Greasy side chains and charged ones make different demands on a binder: the first favor being covered, while the second are costly to pull away from water unless they find a polar partner. The site considered here, on a response regulator receiver protein from Methanomicrobiaceae, mixes both kinds across its helices and neighboring loops.

Target sequence: MHDKKILVVEDDAIISELIMWRLKDLGYANCKFVSSGEAAVEEARMMSPDLILMDVTLDGDLDGIDAIKEIKKFMPGVPFVYLSSHMENDIIERALETKPSGYIAKPFEDFELRMGIEIALMK

The binder is a nanobody, with this starting sequence: EVQLVESGGGLVQPGGSLTLSCAASGSKYKPYFMAWYRQAPGKKRELVAGILDDGSTHYMDSVKGRFTISRDNAKNSVYLQMNSLRAEDTAVYYCAALARPSDSGYDNYWGQGTLVTVSS

Co-folded model of the target and the binder:
Amino acid sequence: MHDKKILVVEDDAIISELIMWRLKDLGYANCKFVSSGEAAVEEARMMSPDLILMDVTLDGDLDGIDAIKEIKKFMPGVPFVYLSSHMENDIIERALETKPSGYIAKPFEDFELRMGIEIALMK
Amino acid sequence: EVQLVESGGGLVQPGGSLTLSCAASGSKYKPYFMAWYRQAPGKKRELVAGILDDGSTHYMDSVKGRFTISRDNAKNSVYLQMNSLRAEDTAVYYCAALARPSDSGYDNYWGQGTLVTVSS
Repeated sequence: MHDKKILVVEDDAIISELIMWRLKDLGYANCKFVSSGEAAVEEARMMSPDLILMDVTLDGDLDGIDAIKEIKKFMPGVPFVYLSSHMENDIIERALETKPSGYIAKPFEDFELRMGIEIALMK
Repeated sequence: EVQLVESGGGLVQPGGSLTLSCAASGSKYKPYFMAWYRQAPGKKRELVAGILDDGSTHYMDSVKGRFTISRDNAKNSVYLQMNSLRAEDTAVYYCAALARPSDSGYDNYWGQGTLVTVSS
């Protein structure tokens, strides 16, 4: 059972439930889910997560990359992994500028999720 | 376009059984995730059961031991066997899928719903 705090940011109801289900199956008991970039910034302040799983494409004023930039202002060392179904070149360049700990394509298998999390937590 | 068509709803007595079926058409590849949600009057829609393409399953606590989700990947279909039905299981049941209509990325899809009524 892992005691690390993981913040999951995903605005799709089906994908978010799947991610939370897979995290619990992998033994991560301390997970929190939010569905917007704005909520992600607020929750990161309160929770001080050990890792953020951030969907790149979020509805609203802040996309996932913008939310990470805001969070880094008060948690500059927090590891984070982007989740994405599809990325265009300009989005990829923006994402890489934030220096993520990893990238996981959706849909993902348990191995990909587990390894992405474990590698990110080692850094 | 991926379309989900549910069937199998109806009126059943407490303690009875029903099988819900949902077929996904228009998907080039088998759906990665298929699920049943339900919504009772005045309540929020909730996940009842889900199943991945590798056969892994998940159930809400109140239905464990009574409901069984299964899928037939050759038919792109998902089934919910509902046993020992109770009045609180009365709801509109929705099929949902995370599927690829083409070689592009995955999208989520919802069926129109099928009514299950558990009443004497």

Every structure and every effect on binding described here is computed, not measured. Residues are numbered sequentially along each chain, not by an antibody scheme, and CDR1, CDR2 and CDR3 are the nanobody's variable loops. Each trial edits the running best and is compared with it. At first that is the starting design, which the model cannot place on the target with confidence.

Trial 1, G50R in CDR2, is predicted to impair binding. A long, charged side chain appears where there was none, but neither design has a reliable pose, so contacts cannot explain the result.

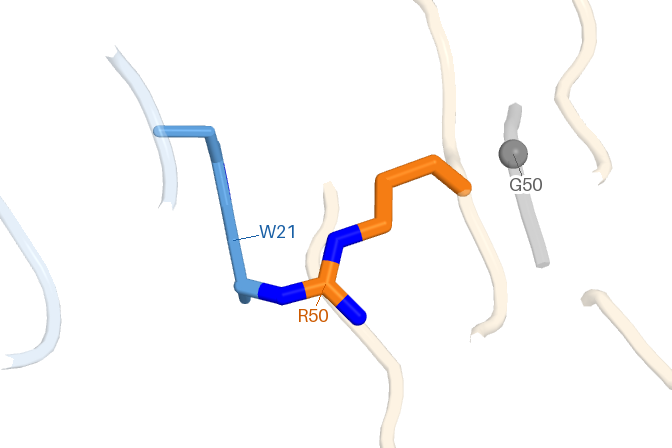
G50R near target W21, with the old side chain in gray, the new one in orange and target residues in blue. Throughout, dashed lines are the polar contacts of just the one model drawn; the text goes by what most predictions agree on, which may be fewer bonds.

Trial 2, F33L/T57I, ranks lower than the start. CDR1 loses an aromatic ring and CDR2 loses a hydroxyl. The placement remains uncertain, and the effects of the two edits cannot be separated.

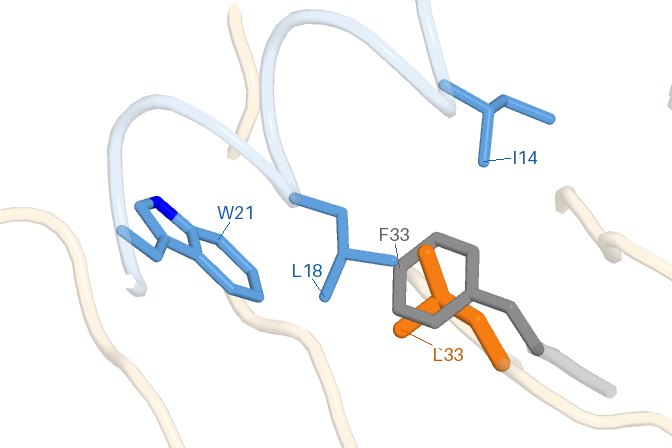
F33L with target I14, L18 and W21.

In trial 3, N108L in CDR3 makes the nanobody less likely to bind, by the model. Leucine is about the size of asparagine, but its side chain cannot form hydrogen bonds. Without a settled pose, no particular lost contact can be blamed.

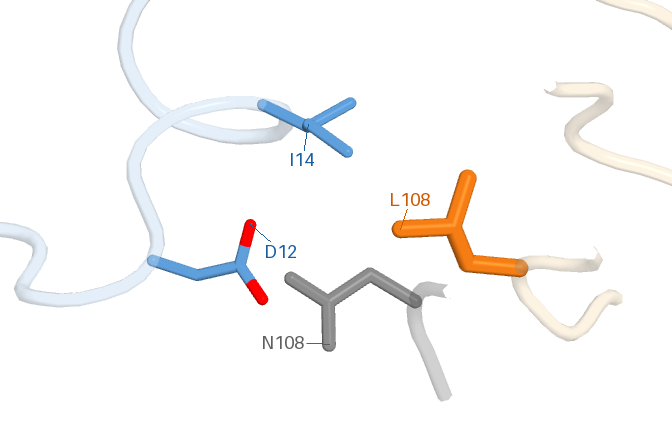
N108L with target D12 and I14.

With H58G/A96R in trial 4, predicted affinity decreases. The pair removes a ring from CDR2 and adds bulk and charge at the base of CDR3. Again there are no trustworthy contacts to read, and the start remains the running best.

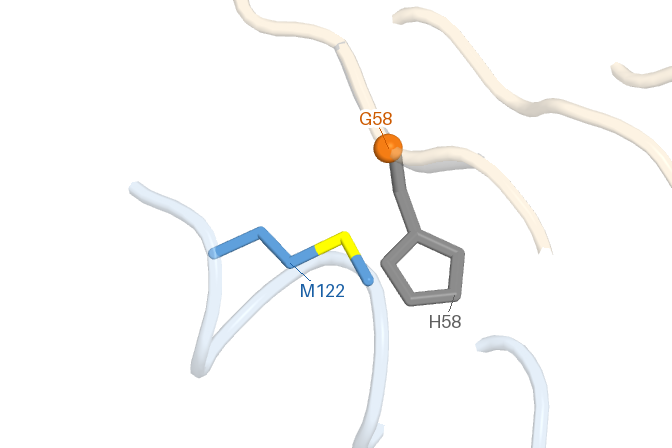
H58G with target M122, the old binder overlaid on the new pose.

Trial 5, F33Y in CDR1, is predicted to improve binding greatly. The nanobody now takes a well-defined position, with its Y33 resting against target I14, L18 and W21. These residues lie on successive turns of one helix and form a hydrophobic face that suits a broad aromatic ring. The edit adds only a hydroxyl, and no hydrogen bond to the target appears for it, so the contacts leave tyrosine's advantage over phenylalanine unexplained. F33Y is carried forward.

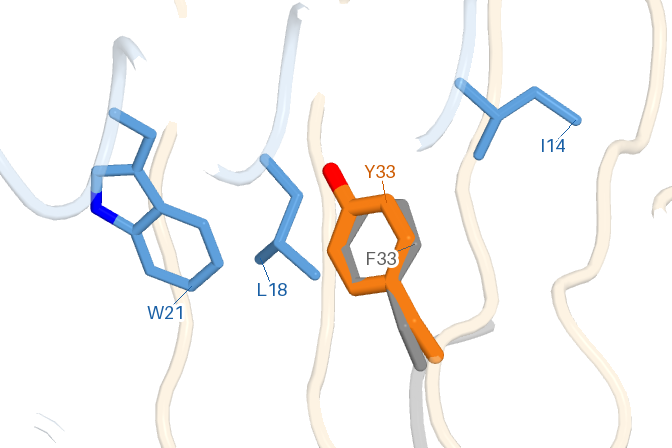
F33Y with target I14, L18 and W21.

Trial 6, Y106W in CDR3, leaves predicted affinity essentially unchanged. The tyrosine lies against target I15, K106 and P107, whereas the tryptophan keeps only P107. A larger ring does not necessarily reach more partners. The edit is not kept.

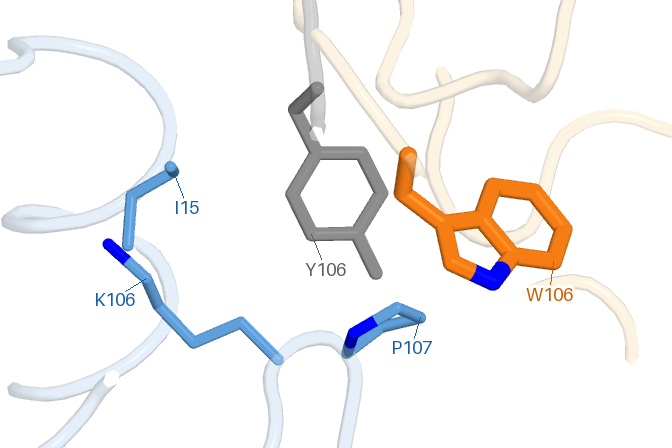
Y106W with target I15, K106 and P107.

In trial 7, the H58L design is predicted to bind far more weakly. In the running best, H58 of CDR2 both leans on target W21 and forms a hydrogen bond with it. With leucine there, the model no longer settles on a pose. A plausible reading is that a flat, polar ring suits this tryptophan in a way that a branched hydrocarbon cannot.

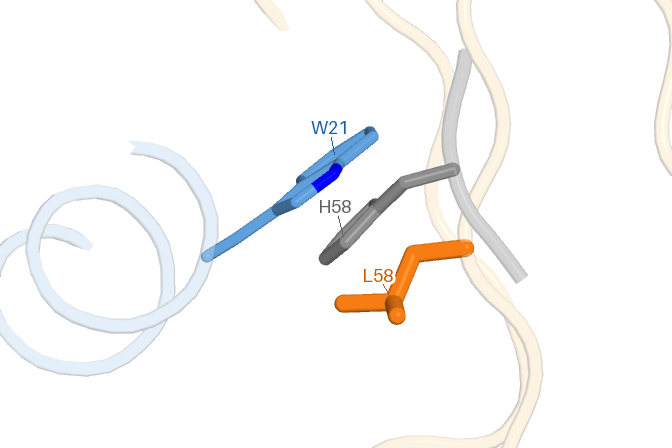
H58L with target W21.

Trial 8, H58L/A96M, ranks far lower than the running best. Beforehand, binder H58 engages target W21 and binder A96 touches target I14; afterward, the placement is unreliable. H58L alone produces a large drop, so this says little about methionine except that it does not rescue the design.

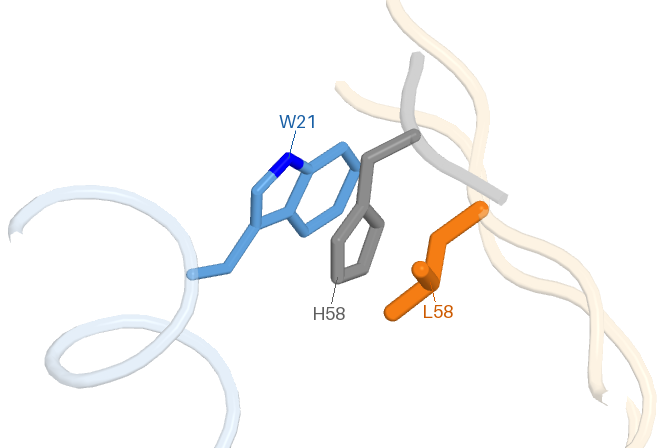
H58L, from the paired edit, with target W21.

With T57N/Y106W in trial 9, predicted affinity increases. Binder position 57 only grazes target W21, as either threonine or asparagine. Binder W106 covers target K106 and P107 but gives up the tyrosine's contact with I15, and framework Y37 parts from target E17. These contacts offer no clear reason for the gain. Since Y106W alone is neutral, T57N appears to matter, either by itself or together with the tryptophan. Both edits join F33Y in the running best.

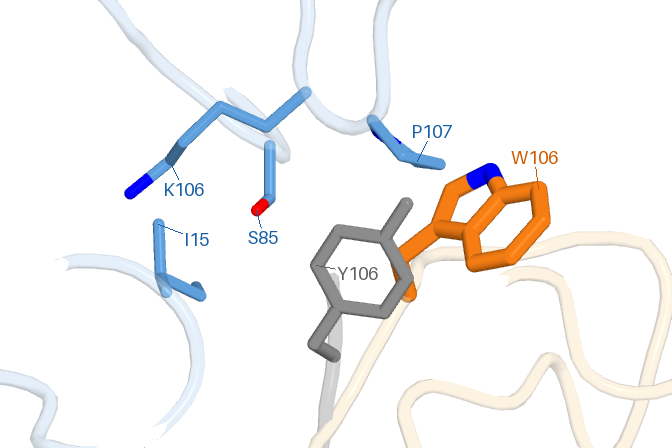
Y106W with target I15, S85, K106 and P107.

Trial 10, L98K/W106S in CDR3, is predicted to impair binding severely. Binder K98 keeps the leucine's contacts with target I14 and I15 and adds a salt bridge to D12. However, binder S106 makes no lasting contact where tryptophan covered target K106 and P107.

The pose also moves. Binder L52 and S56 leave target W21, and binder A96 leaves target I14. Binder P101 meets target P107, while binder D103 forms a hydrogen bond to target S85 but approaches the like charge of target D55. The lost ring, the charge placed beside hydrophobic residues, or both could be responsible. A new salt bridge is no guarantee of a better design.

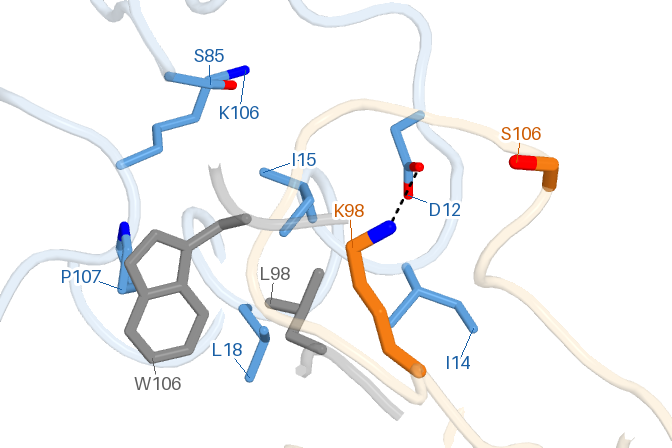
L98K/W106S with target D12, I14, I15, L18, S85, K106 and P107.

Trial 11, S104H in CDR3, ranks about level with the running best. Both side chains merely brush target H86, which suggests a peripheral position with little at stake. Serine stays.

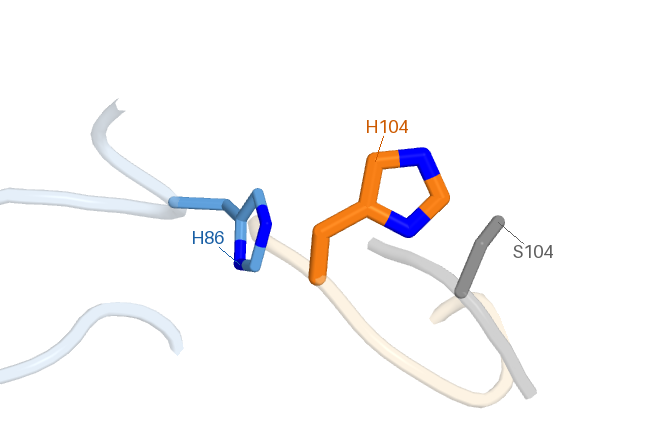
S104H with target H86, the old binder overlaid on the new pose.

Trial 12, A96N, gives a design that the model finds less likely to bind. Both residues contact target I14, and binder Y37 now reaches I14 too, so lost contact is not the evident cause. An amide pressed against isoleucine may give up water without gaining a polar partner. Alanine is retained.

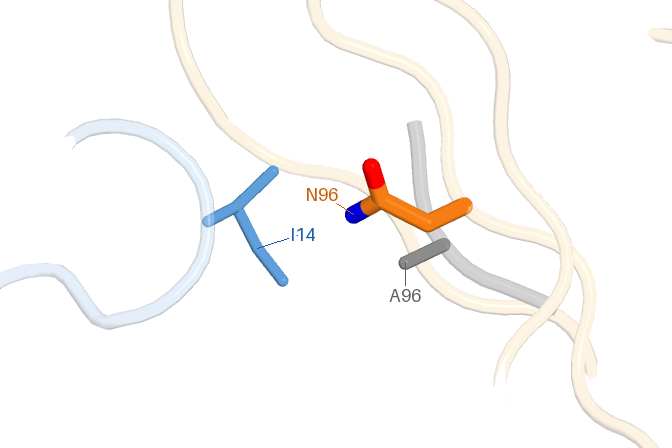
A96N with target I14.

In trial 13, the N108S design is predicted to bind more tightly. Serine preserves the asparagine's hydrogen bond to target D12 and its contact with I14, but no longer presses against D12. The shorter side chain may supply the same bond with less crowding. A preference for a small polar group would also fit the drop with leucine in trial 3, although that design lacks a dependable pose. N108S enters the running best.

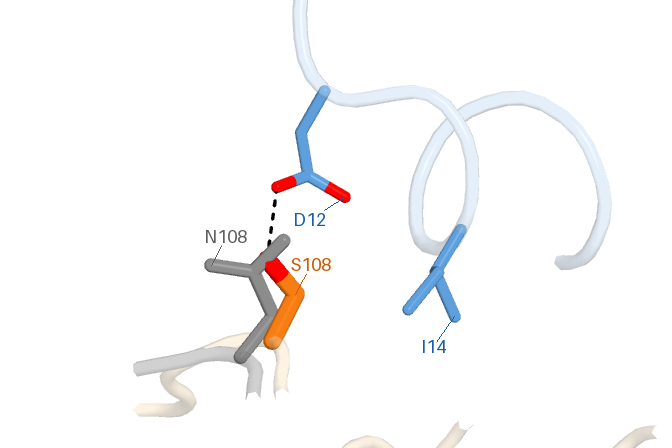
N108S with target D12 and I14.

With H58N in trial 14, predicted affinity decreases. In this running best, binder H58 rests on target W21 without the earlier hydrogen bond, and asparagine touches W21 as well. Elsewhere, binder Y37 gains contacts with target I14 and E17, including a hydrogen bond to E17, while binder Y32 loses target E109 and binder L98 loses target L18. Taken with the leucine result, this suggests that histidine's ring helps seat the nanobody in a way that neither polarity nor greasiness alone can. Histidine stays.

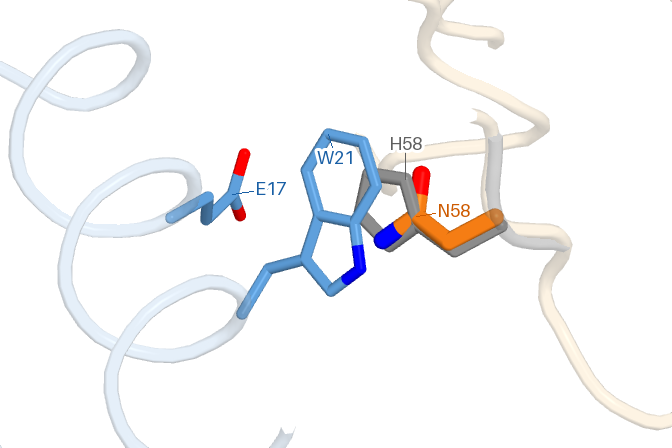
H58N with target E17 and W21.

Trial 15, R100I in CDR3, makes no appreciable difference to predicted binding. Arginine and isoleucine both lie against target P107, so the contact probably depends on their hydrocarbon portions rather than on charge. The edit is not adopted.

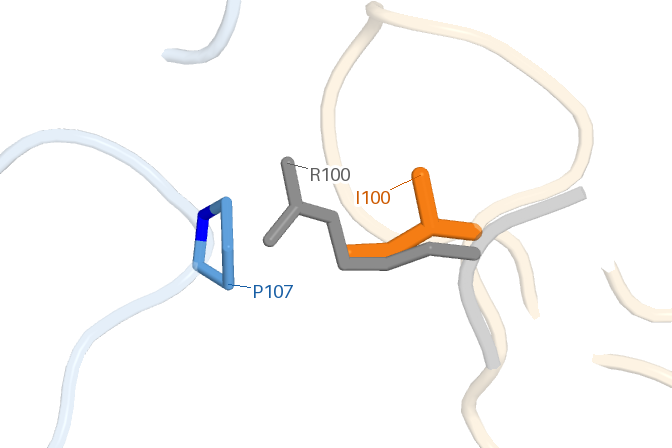
R100I with target P107.

The best design overall is that of trial 13, carrying F33Y/T57N/Y106W/N108S. It ranks far higher than the start, and its interface is predicted with confidence.

Final sequence: EVQLVESGGGLVQPGGSLTLSCAASGSKYKPYYMAWYRQAPGKKRELVAGILDDGSNHYMDSVKGRFTISRDNAKNSVYLQMNSLRAEDTAVYYCAALARPSDSGWDSYWGQGTLVTVSS

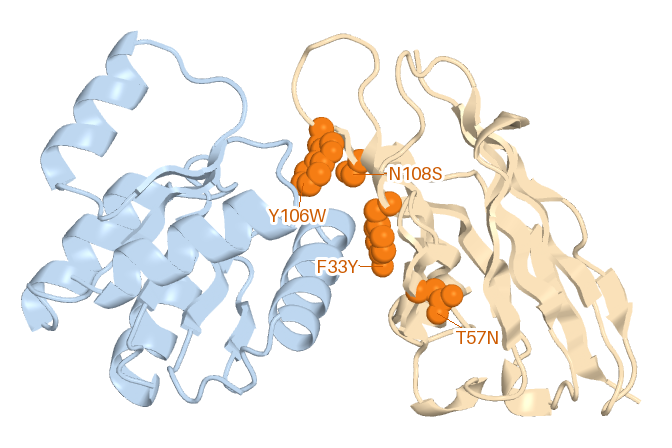
The whole final complex, with the target in pale blue, the binder in pale orange and the side chains that differ from the start as orange spheres.

Against this target, the predictions favor a binder that covers the hydrophobic helix face of I14, I15, L18 and W21. On the binder, the clearest preferences are for tyrosine at 33, spanning that face, and histidine at 58, beside target W21. Binder Y32, L52, S56, A96, L98 and framework W110 complete the cover, with small, nonpolar alanine preferred to asparagine at 96.

Around that core, the model favors a small hydrogen-bonding residue at binder position 108 facing target D12, and apparently an aromatic ring at 106 against the target's P107 loop. Asparagine at 57 is favored in combination with that tryptophan, while binder positions 100 and 104 tolerate the replacements tried.

The predictions argue against replacing binder H58, putting leucine at 108, or combining a charge at 98 with loss of the ring at 106. They also suggest that an added salt bridge or hydrogen bond is a poor trade when it comes with lost contacts across the hydrophobic face.